# Recognizing a mixed charged and apolar surface with a nanobody

The DUF3006 domain-containing protein from Clostridium presents two kinds of chemistry side by side. Its strands and loops carry several carboxylates, while a neighbouring helical stretch runs from arginines into exposed apolar side chains. Covering apolar surface releases ordered water, but covering a charge strips away water that is costly to replace, and a binder at this site must manage both.

Target sequence: MEKREYIVDRFERDYAILEIESNELISVKRSDIIGNAKEGDILFKKDDFYFIDEEATKLRRENINTIMKGLWEE

Starting nanobody (VHH): EVQLVESGGGLVQPGGSLTLSCAASGSIGISYVMAWYRQAPGKKRELVAGIAIPESIVYADSVKGRFTISRDNAKNSVYLQMNSLRAEDTAVYYCAVVSESNPSLRHWGQGTLVTVSS

Residues are numbered sequentially along each chain, without an antibody numbering scheme. Every structure and binding outcome here comes from computation rather than experiment.

In the starting model, the nanobody's first binding loop, CDR1, meets the target's Ile7, Asp9 and Glu19. CDR2 reaches the target's Glu39, Arg61 and Met68, and CDR3 lies against its Arg60, Ile64 and Ile67. Framework residues cover the target's Leu71, Trp72 and Glu74. Each mutant is built from and compared with the working design, the best so far, which is initially the starting nanobody.

## CDR2 and the surface around Met68

The mutant G50R/V58L/Y59L/S99T is predicted to weaken binding greatly. In the working design, the binder's Val58 rests against the target's Met68, while the other three positions only graze the helix. The mutant cannot be placed on the target with confidence, so its contacts are unknown. Arginine may be too large for the space that the binder's Gly50 leaves near the target's Met68 and Leu71, but no single mutation can be blamed.

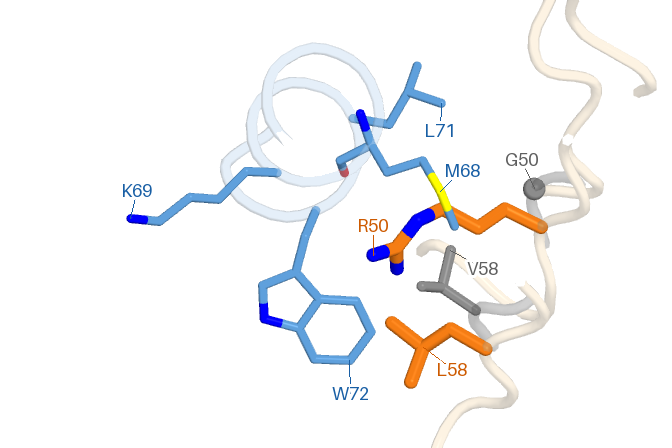
G50R and V58L are shown with old side chains in gray, new ones in orange, and the target's Met68, Lys69, Leu71 and Trp72 in blue. Dashes in these pictures mark polar contacts in a single prediction; the discussion ignores those that don't recur across predictions.

With I28M/I51V/I53L/P54L, predicted binding is essentially unchanged. Leucines at binder positions 53 and 54 sit more loosely against the target's Glu39 than the original residues do, and positions 28 and 51 contribute little contact before or after. Elsewhere, the binder's Arg106 gains a salt bridge to the target's Glu74. These apolar exchanges offer no net advantage and are not kept.

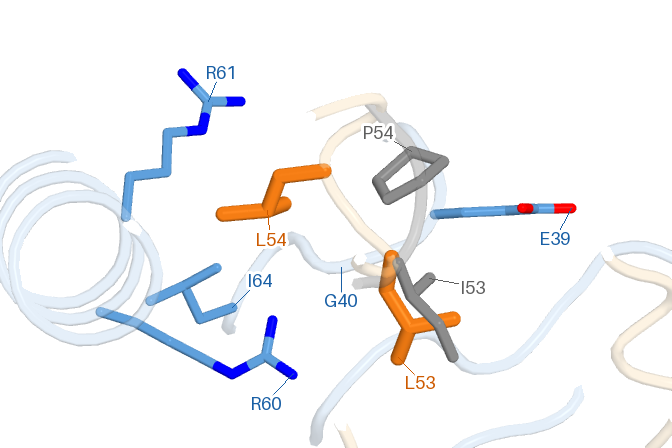
I53L and P54L appear with the target's Glu39, Gly40, Arg60, Arg61 and Ile64.

I51F ranks about level with the working design. Like isoleucine, phenylalanine only brushes the target's Met68, so the ring apparently finds little to cover. Nearby, the binder's Ile53 shifts from the target's Glu39 to Ile64, and the binder's Ser56 loses contact with Met68.

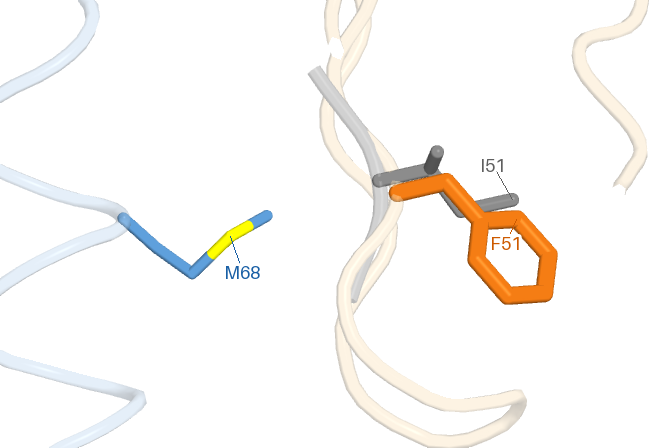
I51F is shown beside the target's Met68.

## CDR3 and the end of the helix

R106S is neither favored nor disfavored by the calculation. The binder's Arg106 donates a hydrogen bond to the backbone of the target's Gly70 and lies against Glu74, whereas serine makes no lasting contact. These interactions seem dispensable, perhaps because water competes well for polar groups at the rim of an interface.

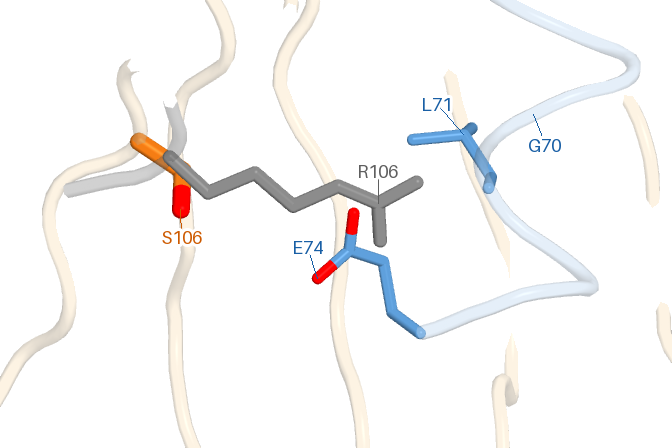
R106S is shown with the target's Gly70, Leu71 and Glu74.

## CDR1 and CDR2 across the strands and helix

I30Y/V33W/I57F/P103V is a poorer predicted binder. The binder's Tyr30 gives up isoleucine's packing against the target's Ile7 and Glu19 and forms a hydrogen bond to Glu39. Its Trp33 extends the helix contact to the target's Ile64, Val103 largely loses proline's contact with the target's Ile67, and Phe57 stays peripheral.

Neighbouring contacts also rearrange: the binder's Ala35 and Ser56 leave the target's Leu71 and Met68, while its Ile53 moves onto the helix. The larger rings may disturb the fit more than they add to it, although their effects cannot be separated from the loss of proline.

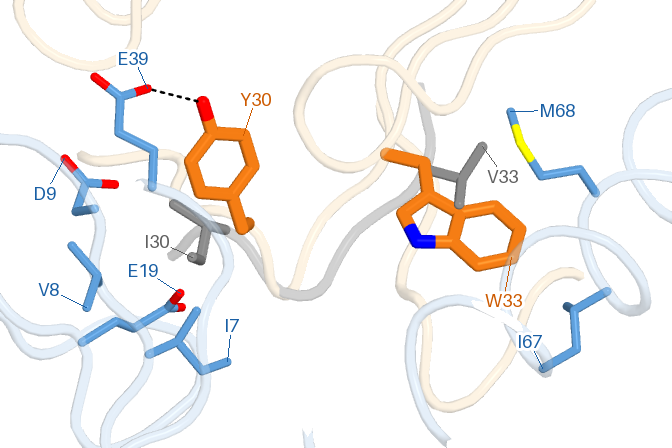
I30Y and V33W appear with target residues including Ile7, Asp9, Glu19, Glu39, Ile67 and Met68.

I28T/S31N/I51E/P54N leaves predicted binding about the same. The binder's Thr28 and Asn31 both gain hydrogen bonds to the target's Glu19, and Asn31 also bonds to the target's Arg60. However, backbone hydrogen bonds from binder residues 27 and 30 to the target's Asn23 and Glu19 disappear. The binder's Asn54 loosens the contact with the target's Glu39, and its Glu51 stays marginal. A new hydrogen bond must repay the ones it displaces, including those to water, which may explain the even result.

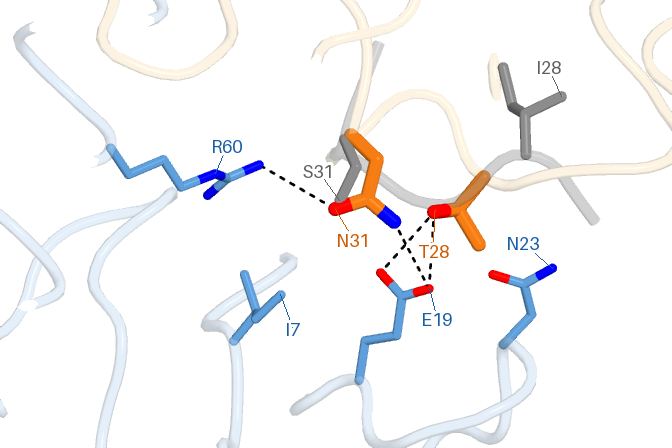
S31N and I28T are shown with the target's Ile7, Glu19, Asn23 and Arg60.

V58Q makes no appreciable difference to the ranking. Glutamine preserves valine's packing against the target's Met68 and adds a hydrogen bond to Trp72. The cost of ordering and desolvating a longer, polar side chain plausibly offsets that bond.

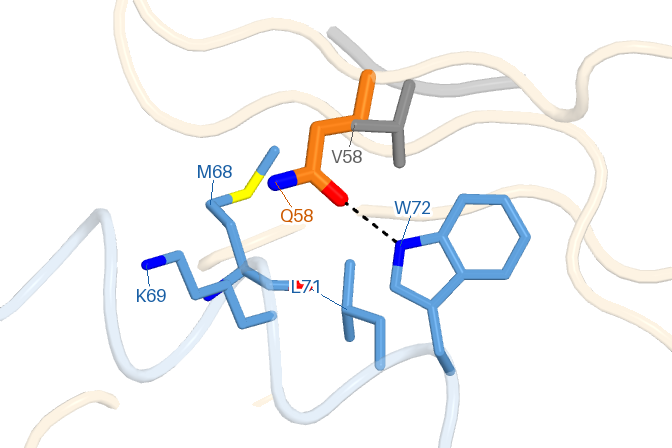
V58Q appears beside the target's Met68, Lys69, Leu71 and Trp72.

For I30R, predicted binding is effectively unchanged. The binder's Ile30 covers the target's Ile7, Asp9 and Glu19 and makes backbone hydrogen bonds to Glu19 and Arg60. Arginine loses those bonds and the Ile7 contact, but reaches the target's Leu25 and forms a salt bridge with Asp9. It also approaches the target's Arg10, so repulsion and lost contacts may cancel the attraction.

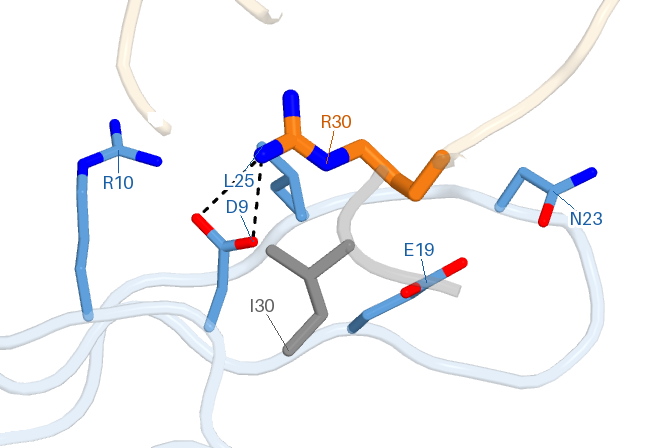
I30R is shown near the target's Asp9, Arg10, Glu19 and Leu25, with the old binder laid onto the new pose.

S27Y/G29I/I30R/I57W ranks alongside the working design. Here the binder's Arg30 pairs with the target's Glu19, and its Ile29 lies against the target's Asn23, to which position 27 no longer bonds. The binder's Tyr32 takes up contacts with Ile7 and Arg60 of the target, which Ile30 previously covers. Its Trp57 remains marginal, and its Val33 and Ser56 lose the target's Met68. CDR1 appears to have several arrangements of similar merit, and the starting nanobody remains the working design.

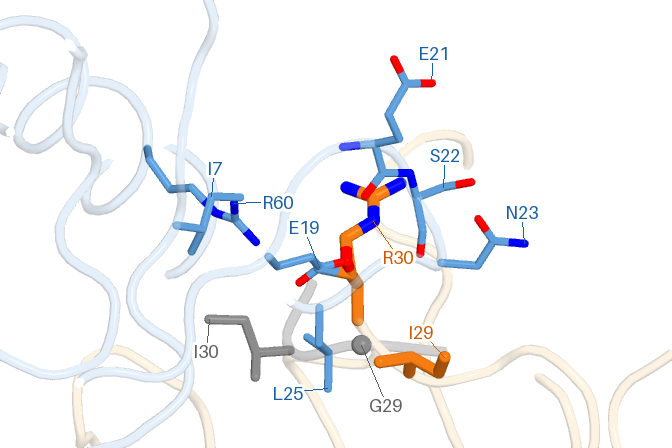
I30R and G29I appear with target residues including Ile7, Glu19, Ser22, Asn23 and Arg60.

## The helix face from Ile64 to Leu71

S56M is predicted to strengthen binding. The binder's Ser56 touches the target's Met68, whereas methionine lies against Ile64 and Asn65, about a turn earlier on the helix. The binder's Ile53 meanwhile loses its packing against the target's Glu39. A flexible, apolar side chain can mould itself to a helix, and better burial of Ile64 is a likely source of the gain. This mutant becomes the working design.

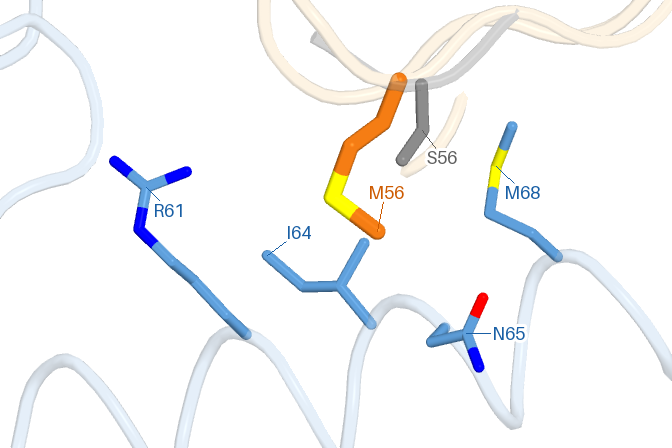
S56M is shown with the target's Arg61, Ile64, Asn65 and Met68.

Adding V33I gives a comparable predicted binder. Isoleucine meets the same target residues as valine: Ile67, Met68 and Leu71. The binder's Ser31 gains a backbone hydrogen bond to the target's Glu19, but its Ala35 and Val98 lose their helix contacts. The extra carbon seems only to redistribute packing, and valine stays.

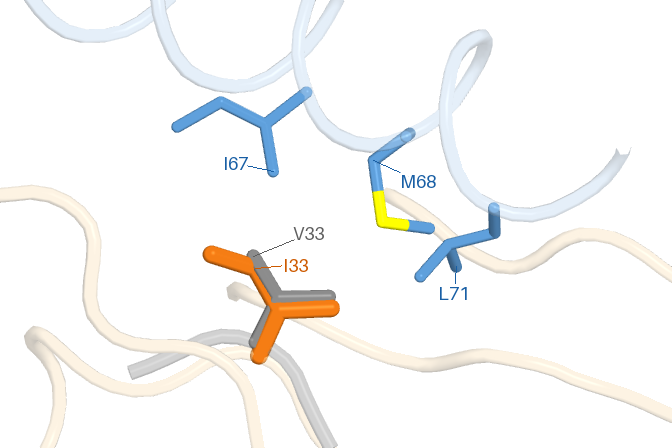
V33I appears against the target's Ile67, Met68 and Leu71.

## The charged borders of the helix face

G29E/I30L/E55R/M56D is strongly disfavored by the calculation. The binder's Asp56 loses methionine's contacts with the target's Ile64 and Asn65. Its Leu30 retains neither isoleucine's packing against the target's Ile7 and Asp9 nor the backbone hydrogen bonds, and its Ser31 no longer bonds to the target's Glu19. The binder's Glu29 and Arg55 only skim the surface.

A carboxylate near Glu19 and another beside the apolar helix face are both plausible liabilities, though the four mutations are not separated. The working design still carries only S56M.

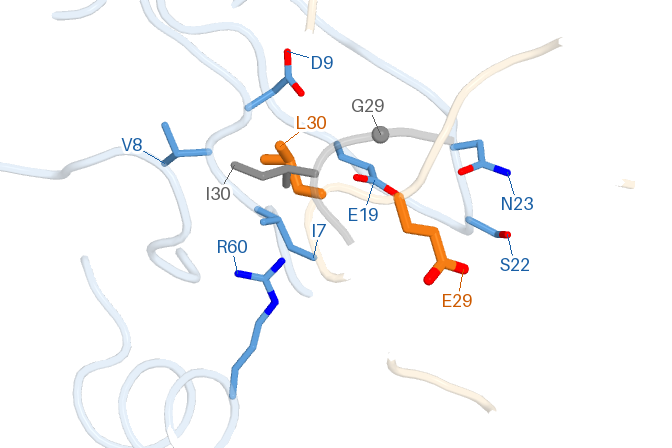
I30L and G29E are shown with target residues including Ile7, Asp9, Glu19 and Arg60.

R106K has little effect on predicted binding. Lysine keeps the salt bridge that arginine makes with the target's Glu74 in this working design, but gives up the contacts with Gly70 and Leu71. Together with the serine result, this suggests a tolerant position.

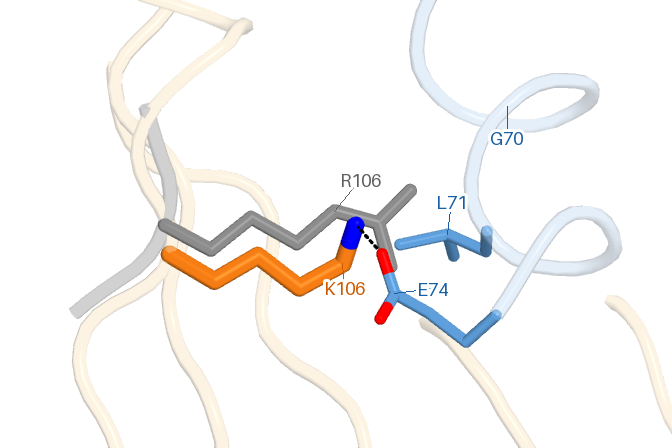
R106K appears with the target's Gly70, Leu71 and Glu74.

G29T ranks neither higher nor lower. Where glycine makes scant contact, threonine hydrogen-bonds to the target's Glu19 and lies against Glu19 and Leu25. Other contacts appear, including a bond from the binder's Asn73 to the target's Asp9, but the CDR1 backbone bonds to the target's Asn23 and Glu19 are lost. The exchange seems even, and the working design is retained.

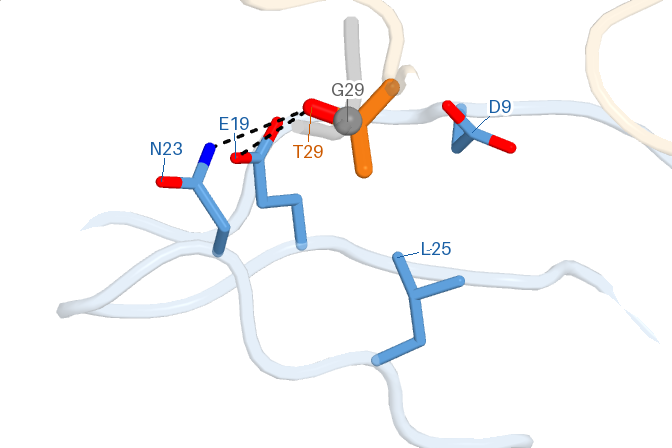
G29T is shown with the target's Asp9, Glu19, Asn23 and Leu25.

With G29T/E55D/E100I/R106K, predicted binding is improved. The binder's Ile100 gives up glutamate's salt bridge to the target's Arg60 but still covers Ile64 and Ile67, now with a wholly apolar side chain. Its Asp55 forms a salt bridge with the target's Arg61, which Glu55 only grazes in the working design. The binder's Thr29 again bonds to the target's Glu19, and its Lys106 makes slight contact with Glu74.

Because G29T and R106K are each neutral alone, the likelier causes are removal of a charge from the apolar patch and the renewed pairing with Arg61. Neither is isolated, and the mutations may cooperate. All four join S56M in the working design.

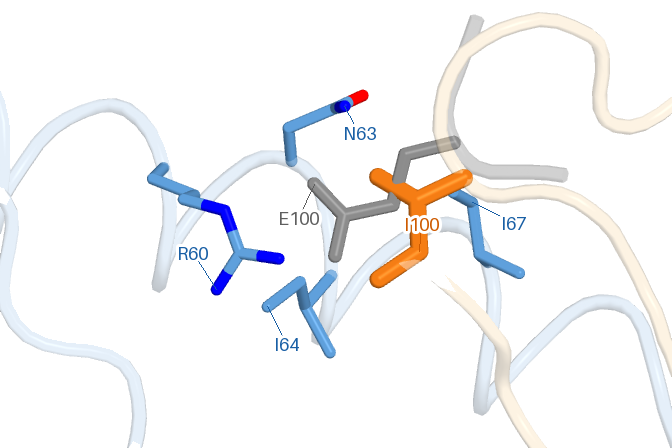
E100I appears with the target's Arg60, Asn63, Ile64 and Ile67.

I53T ranks higher and is carried forward. Both side chains only brush the target's Glu39, Gly40 and Arg61, so direct contacts do not explain the gain. Elsewhere, the binder's Asp55 adds a salt bridge to the target's Lys38, while its Val33 loses packing against the target's Met68 and Leu71. A smaller, polar residue may let CDR2 settle more comfortably among these charges.

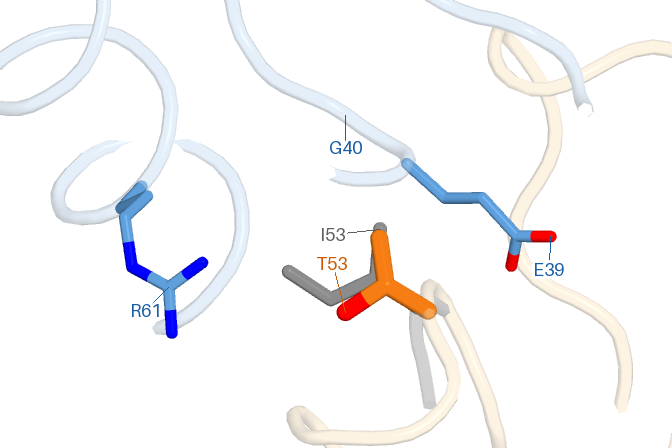
I53T is shown beside the target's Glu39, Gly40 and Arg61.

## The whole interface

The best design carries G29T/I53T/E55D/S56M/E100I/R106K and is a far better predicted binder than the starting nanobody, with a confidently modelled interface.

Its sequence: EVQLVESGGGLVQPGGSLTLSCAASGSITISYVMAWYRQAPGKKRELVAGIATPDMIVYADSVKGRFTISRDNAKNSVYLQMNSLRAEDTAVYYCAVVSISNPSLKHWGQGTLVTVSS

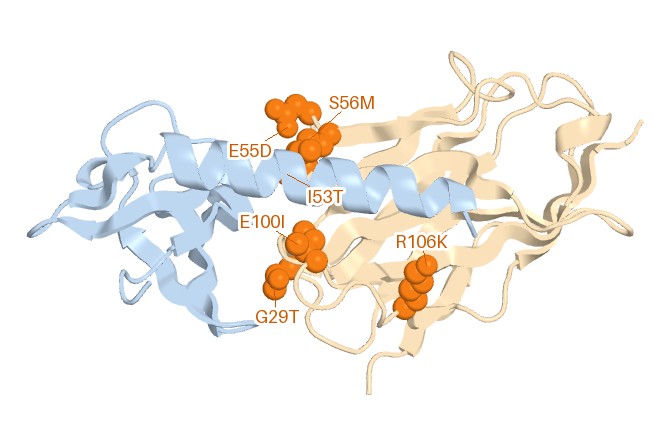
The whole complex is shown with the target in pale blue, the binder in pale orange, and side chains that differ from the start as orange spheres.

The predictions favor apolar cover along the target's helix. Methionine at binder position 56 and isoleucine at 100 meet the target's Ile64, and Ile100 and Pro103 cover its Ile67. The binder's Val58, Leu47 and Ala60 continue this cover over the target's Met68, Leu71 and Trp72.

Around that face, the calculations favor matched polar groups: aspartate at binder position 55 between the target's Lys38 and Arg61, with a small polar threonine at 53. On the strand side, the binder's Thr29 and Ser31 offer neutral hydrogen-bond donors to the target's Glu19, while its Ile30 covers Ile7 and, with Asn73, engages the target's Asp9. Of the adopted mutations, only S56M and I53T show a predicted benefit on their own.

The combinations to avoid, by these predictions, include those that put acids at binder positions 29 and 56, large rings at both 30 and 33, or arginine in place of Gly50, although each warning comes from a mutant with other changes. An added hydrogen bond or salt bridge often leaves predicted binding unchanged, so each should be weighed against the contacts and water it displaces.